# Mutating a nanobody against UPF0102 protein CO149_00475

The target was UPF0102 protein CO149_00475 from Nitrospirota.

Target sequence: MTTPSQQFGRSAEELAEEWLRKKGYRILERNLRVGRGELDLIAQHHDTLVFIEVKGRRTNQFGGAPYAIDARKKRQIIKLASSYLAQHGLSNQFCRFDVILIAGTTQGSPKLTHLEQAFEVSSSDWQW

Starting nanobody, numbered sequentially along the chain: QVQLQESGGGLVQAGGSLRLSCAVSGSISRIIAVGWYRQAPGKQREFVASILSDGEPYYRDSVKGRFTISRDNAKNTVYLQMNSLKPEDTAVYYCNALKQDRDNPNTGDFYWGQGTQVTVSS

The two are predicted to dock like this:
């Protein structure tokens, strides 16, 4: 029998949800299709609506360098979040964009890192 | 380092019951959740139930009302009572524990047991 670490896809999002629930987040949406795109998780934390990107990695052999989201993905997330807010009438909601990274070891002990406010949105970003 | 040992699996007829146990040992401070996942052949591992350190339980929709998760802190053991079992509940059940890092509160580690087989015959 091979290791369970090879099956981190959907499990990474479920592990992130478990983490978020313990931290007092209320999960509102999972894998929400917005047009042709998808938002991984949307959660409420206190007075803030949080859009969360979940990234699974098979190993943690990156030398410890911080995760950096590329500019194209950032713009996509902002566009999708904007559509969600408009669709639900949430224009006055405080918003935050987070990343949860789940990295596995070769021996199957995944490590979670929660990057709160992984990027910020300027007023010009909302014009897209 | 956290060790998880599952027990209580087996063969049962549809409509029957089983109780799974997960004994948690080793470095157990800062464990903030213990739960159960399951994996049927050819399928992805899926969440079943978890119990948080404050005792709050959470369930997958398809098992809600049939399964009950509970904890005995004196024995460091988490239980999954499975009632009204169906053939679709057949899977290897894995216990998992989420441990918050001592020095970095935004990180945590997941630990897994080896699994216990549950087979529900029709």
């Amino acid at each position: 029998m091979t290791t369970p670490s090879q099956q981190f896809g959907r499990s990474a999002e479920e592990l992130a949800e478990e983490w978020l629930r313990k931290k007092g987040y209320r999960i509102l949406e999972r894998n929400l299709r917005v047009g042709r795109g998808e938002l991984d998780l949307i959660a409420q934390h206190h007075d803030t609506l949080v859009f969360i990107e979940v990234k699974g990695r098979r190993t943690n052999q990156f030398g410890g360098a911080p995760y950096a989201i590329d500019a194209r993905k950032k713009r996509q997330i902002i566009k999708l979040a904007s559509s969600y807010l408009a669709q639900h009438g949430l224009s006055n909601q405080f918003c935050r964009f987070d990343v949860i990274l789940i990295a596995g070891t070769t021996q199957g002990s995944p490590k979670l890192t929660h990057l709160e406010q992984a990027f910020e949105v300027s007023s010009s970003d909302w014009q897209w | 380092q956290v060790q998880l040992q599952e027990s209580g699996g087996g063969l049962v007829q549809a409509g029957g019951s089983l109780r799974l146990s997960c004994a948690v040992s080793g470095s157990i401070s800062r464990i903030i959740a213990v739960g159960w996942y399951r994996q049927a052949p050819g399928k992805q591992r899926e969440f079943v139930a978890s119990i948080l350190s404050d005792g709050e339980p959470y369930y997958r929709d398809s098992v809600k009302g049939r399964f009950t998760i509970s904890r005995d802190n004196a024995k460091n053991t988490v239980y999954l009572q499975m009632n009204s079992l169906k053939p679709e509940d057949t899977a290897v059940y894995y216990c998992n524990a989420l441990k918050q890092d001592r020095d970095n509160p935004n990180t945590g580690d997941f630990y897994w047991g080896q699994g216990t087989q549950v087979t529900v015959s029709s």

All structures and binding changes here came from computational prediction, not measurement.

## The CDR3 strand and the CDR2 contacts

The first variant was p.Thr107Ile, in CDR3, where the binder's threonine rested against target Thr113. Evaluated against the target, it showed a predicted loss in affinity. The model could not place it reliably. Isoleucine keeps the branched shape but drops the hydroxyl, so small size or polarity may have mattered.

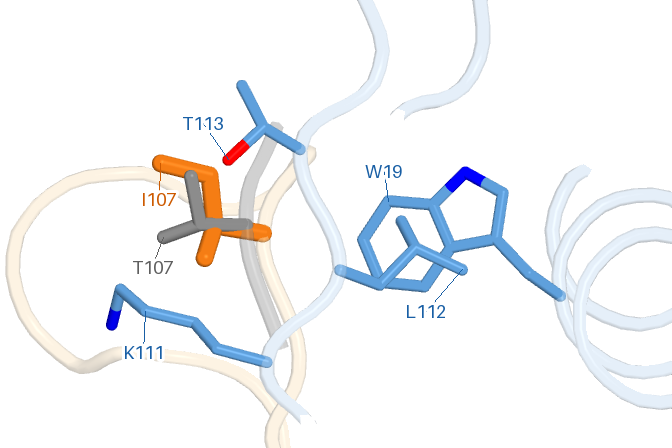
p.Thr107Ile overlaid on the earlier pose, with the old side chain gray, the new one orange, and target Trp19, Lys111, Leu112 and Thr113 blue. In every panel, a dashed line is a polar contact in that particular model; a bond that most other predictions lack is treated as absent in the text.

In CDR2, p.Tyr58Gln replaced a ring that lay against target Arg21. Predicted binding strength seemed lower than for the current lead, still the starting design. The binding mode became uncertain. Glutamine probably could not replace the flat surface that tyrosine offers an arginine.

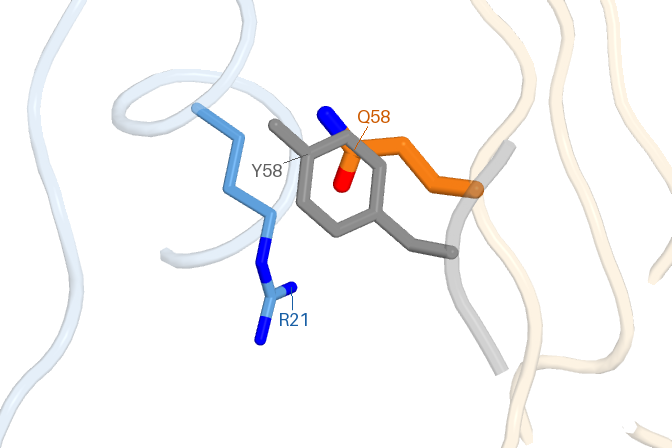
p.Tyr58Gln beside target Arg21.

Also in CDR2, p.Leu52Phe enlarged a side chain touching target Lys22. With it introduced, binding was predicted to weaken. No dependable complex emerged, and a rigid ring may have fitted the lysine's hydrocarbon stem less well than leucine did.

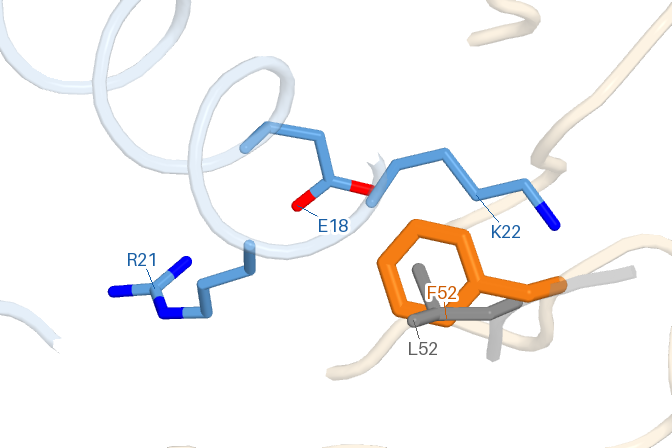
p.Leu52Phe with target Glu18, Arg21 and Lys22.

p.Thr107Asp put a charge on the binder residue facing target Thr113. What we saw in the prediction was looser binding, with no trustworthy pose. Since both a greasier and a charged replacement lost, threonine's mix of compactness, neutral polarity and strand preference likely suited this spot.

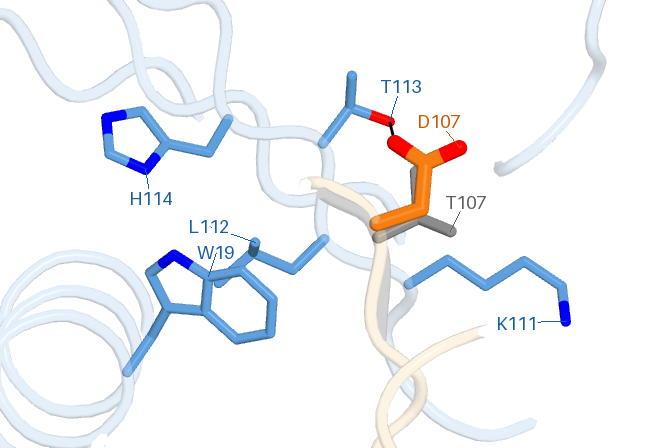
p.Thr107Asp with target Trp19, Lys111, Leu112, Thr113 and His114.

Next door, p.Asn106His changed a residue that both leaned on target His114 and hydrogen-bonded to it backbone to backbone. Once it was in the sequence, computed affinity was lower. Its placement was unresolved. Histidine can make the same backbone bond, so the side chain's fit was the likelier problem.

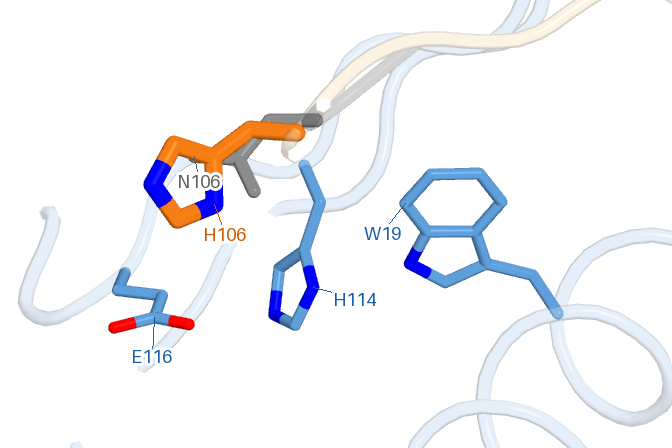
p.Asn106His with target Trp19, His114 and Glu116.

The binder's Phe110 nestled against target Leu15, Pro110 and Leu112, and its backbone bonded to that of the proline. The mutation was p.Phe110Arg: a worse binder, by prediction. The model found no convincing arrangement, plausibly because a charged group replaced a ring on a hydrophobic patch.

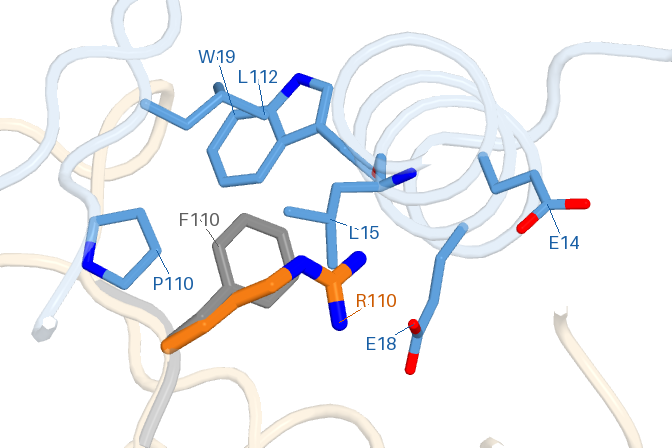
p.Phe110Arg overlaid on the earlier pose, with target Glu14, Leu15, Glu18, Trp19, Pro110 and Leu112.

p.Asn106Gly removed the binder side chain lying against target His114. This variant showed a computed drop in affinity and could not be positioned with confidence. Glycine gives up packing and loosens the backbone. Together with the histidine result, that suggested asparagine's particular size and shape were useful.

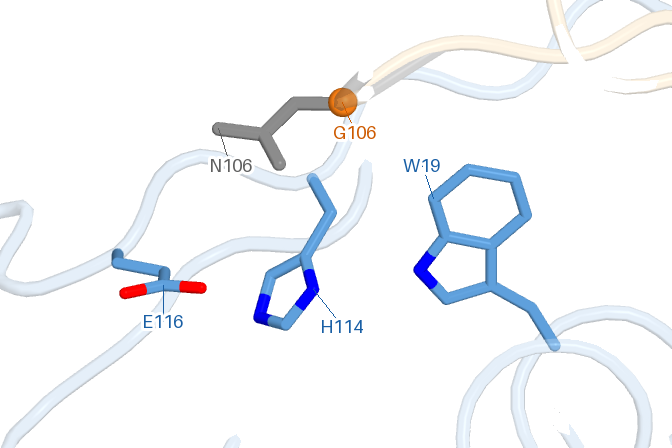
p.Asn106Gly with target Trp19, His114 and Glu116.

p.Tyr58Trp put a larger aromatic at the binder's contact with target Arg21. Modelled binding strength fell below that of the current lead, and the pose was unreliable. Aromatic character alone was apparently not enough. Glutamine and tryptophan both lack tyrosine's phenol ring, whose shape or hydroxyl may have counted.

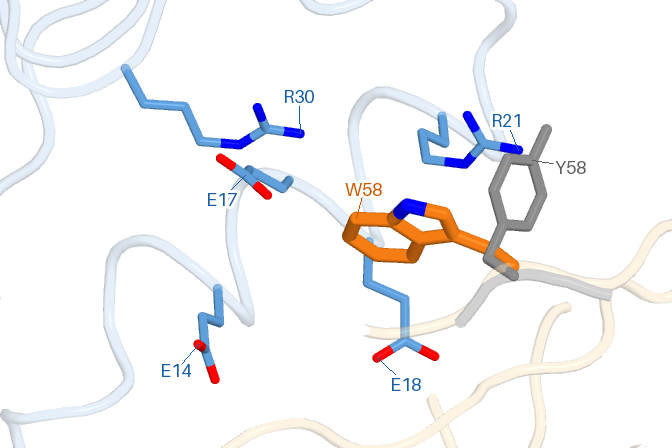
p.Tyr58Trp with target Glu14, Glu17, Glu18, Arg21 and Arg30.

## The helix face from Leu15 to Lys22

In CDR3, p.Leu98Trp enlarged the residue that sat against target Trp19. With this mutation present, binding was expected to weaken. The model settled on no clear complex. An indole may simply have been too bulky beside the target's own tryptophan.

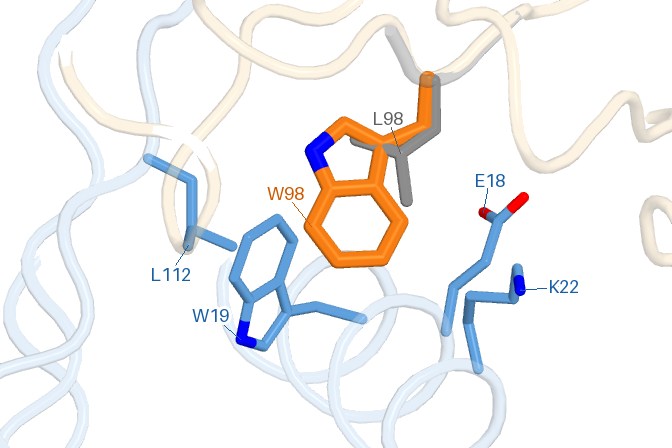
p.Leu98Trp overlaid on the earlier pose, with target Glu18, Trp19, Lys22 and Leu112.

p.Phe110Glu placed an acid where the binder's ring covered target Leu15, Pro110 and Leu112. Introducing it gave looser predicted binding, again without a credible pose. Charges of both signs had now lost here, pointing to the missing hydrophobic ring as the common cause.

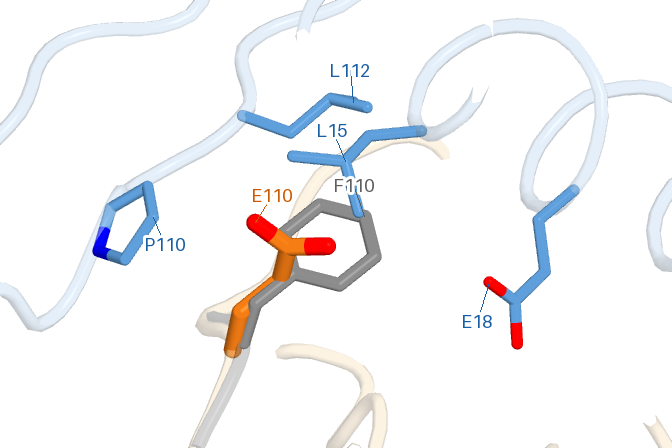
p.Phe110Glu overlaid on the earlier pose, with target Leu15, Glu18, Pro110 and Leu112.

p.Leu98Gly stripped away the binder side chain touching target Trp19. With glycine in the sequence, predicted affinity was lower, and the docking was doubtful. Tryptophan probably crowded this site while glycine left it empty, which would make a medium hydrophobic residue the best fit of those tried.

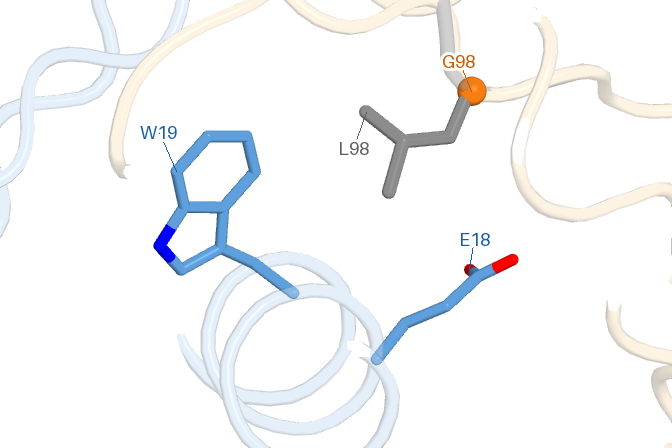
p.Leu98Gly overlaid on the earlier pose, with target Glu18 and Trp19.

The binder's Ser50, in CDR2, only grazed target Glu18. Here the mutation was p.Ser50Glu: a poorer binder in the model. No firm pose came back, but a longer, negative side chain beside a glutamate would be expected to crowd and repel it.

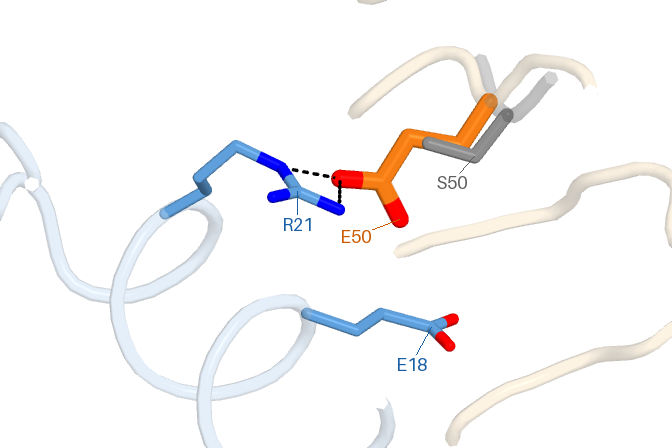
p.Ser50Glu with target Glu18 and Arg21.

In CDR1, p.Ile32Ser shrank a residue pressed against target Lys22. This variant showed a large predicted gain in affinity and became the current lead.

Ser32 still touched Lys22, but the surrounding contacts shifted. The binder's Ser50 gained a hydrogen bond to target Glu18, its Leu98 reached Lys22, and its Gln100 came to rest on Trp19. Hydrogen bonds from binder Tyr37 to Glu18 and from binder Ser53 to Lys22 disappeared. The smaller side chain may have let the helix settle more comfortably, though the contacts alone did not explain the size of the gain.

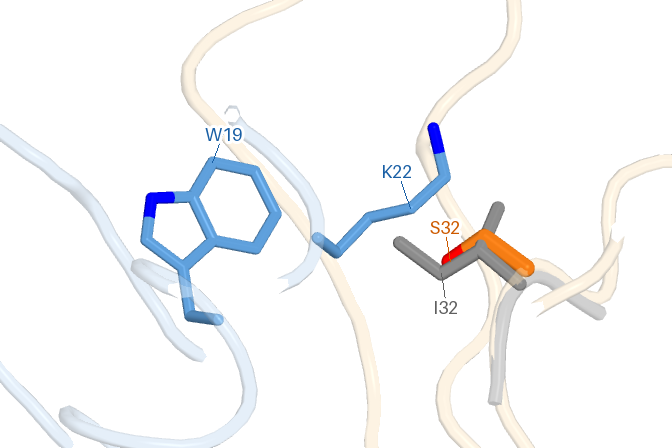
p.Ile32Ser with target Trp19 and Lys22.

On top of p.Ile32Ser came p.Gln100Asp, changing the CDR3 glutamine that now lay against target Trp19. Predicted binding strength was higher than for the current lead, so both mutations were carried forward. Asp100 traded the tryptophan contact for a salt bridge with target Lys22. Pairing the lysine's charged tip, while other binder residues packed against it, was probably worth more than the lost contact.

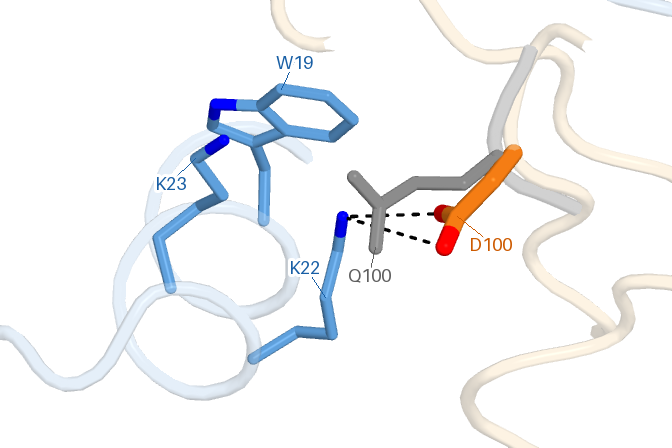
p.Gln100Asp with target Trp19, Lys22 and Lys23.

## The strand edge at Lys111

Added to that double mutant, p.Asp109Tyr replaced a CDR3 aspartate that formed a salt bridge with target Lys111. With it introduced, binding was predicted to weaken sharply, and the current lead stayed unchanged. The model lost confidence in the pose. Tyrosine is neutral and much larger, so losing the charge pair was a likely cause, with bulk possibly adding to it.

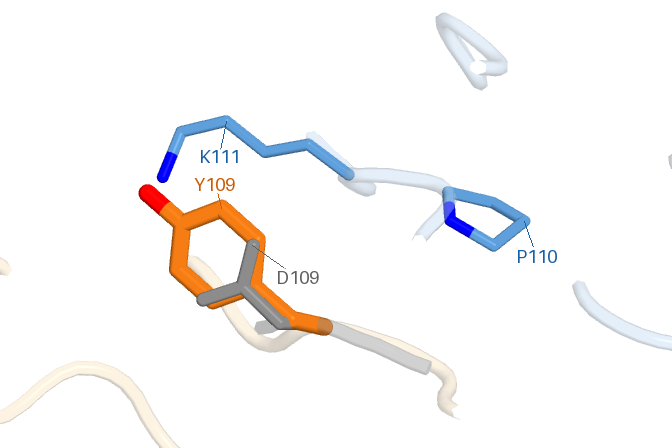
p.Asp109Tyr overlaid on the earlier pose, with target Pro110 and Lys111.

## The whole interface

The best design overall was p.Ile32Ser/p.Gln100Asp. It had a confidently modelled interface and was predicted to bind far better than the starting nanobody.

Final sequence: QVQLQESGGGLVQAGGSLRLSCAVSGSISRISAVGWYRQAPGKQREFVASILSDGEPYYRDSVKGRFTISRDNAKNTVYLQMNSLKPEDTAVYYCNALKDDRDNPNTGDFYWGQGTQVTVSS

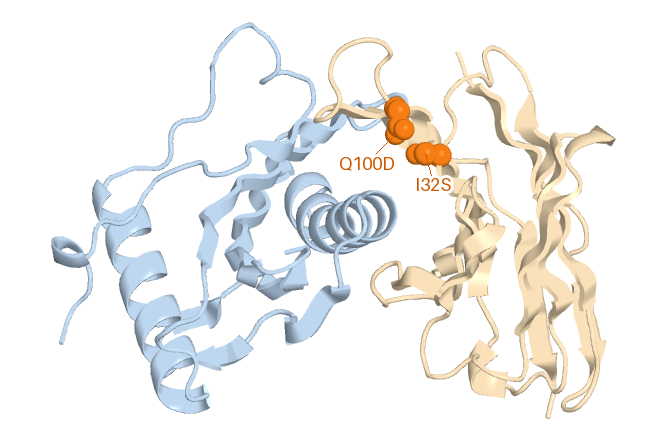
The final complex, with the target pale blue, the binder pale orange, and the side chains of p.Ile32Ser/p.Gln100Asp as orange spheres.

The predictions favored a binder that gripped both the target's helix and its neighboring strand. Along the strand and the loop leading into it, binder Asn106, Gly108 and Phe110 made backbone bonds to target His114, Leu112 and Pro110. The preferred side chains were asparagine at binder position 106, threonine at 107, an acid at 109 for target Lys111, and a hydrophobic ring at 110 over target Leu15, Pro110 and Leu112.

On the helix, the predictions favored a small residue at binder position 32, leucine at 52 and an acid at 100, all around target Lys22. They also favored leucine at binder position 98 against target Trp19, tyrosine at 58 against Arg21, and serine at 50 to hydrogen-bond with Glu18.

The changes to avoid, by these predictions, were charge at binder position 110, an acid at 50 or 107, larger side chains at 52, 58, 98, 106 or 107, glutamine at 58, glycine at 98 or 106, and trading the acid at 109 for a neutral ring.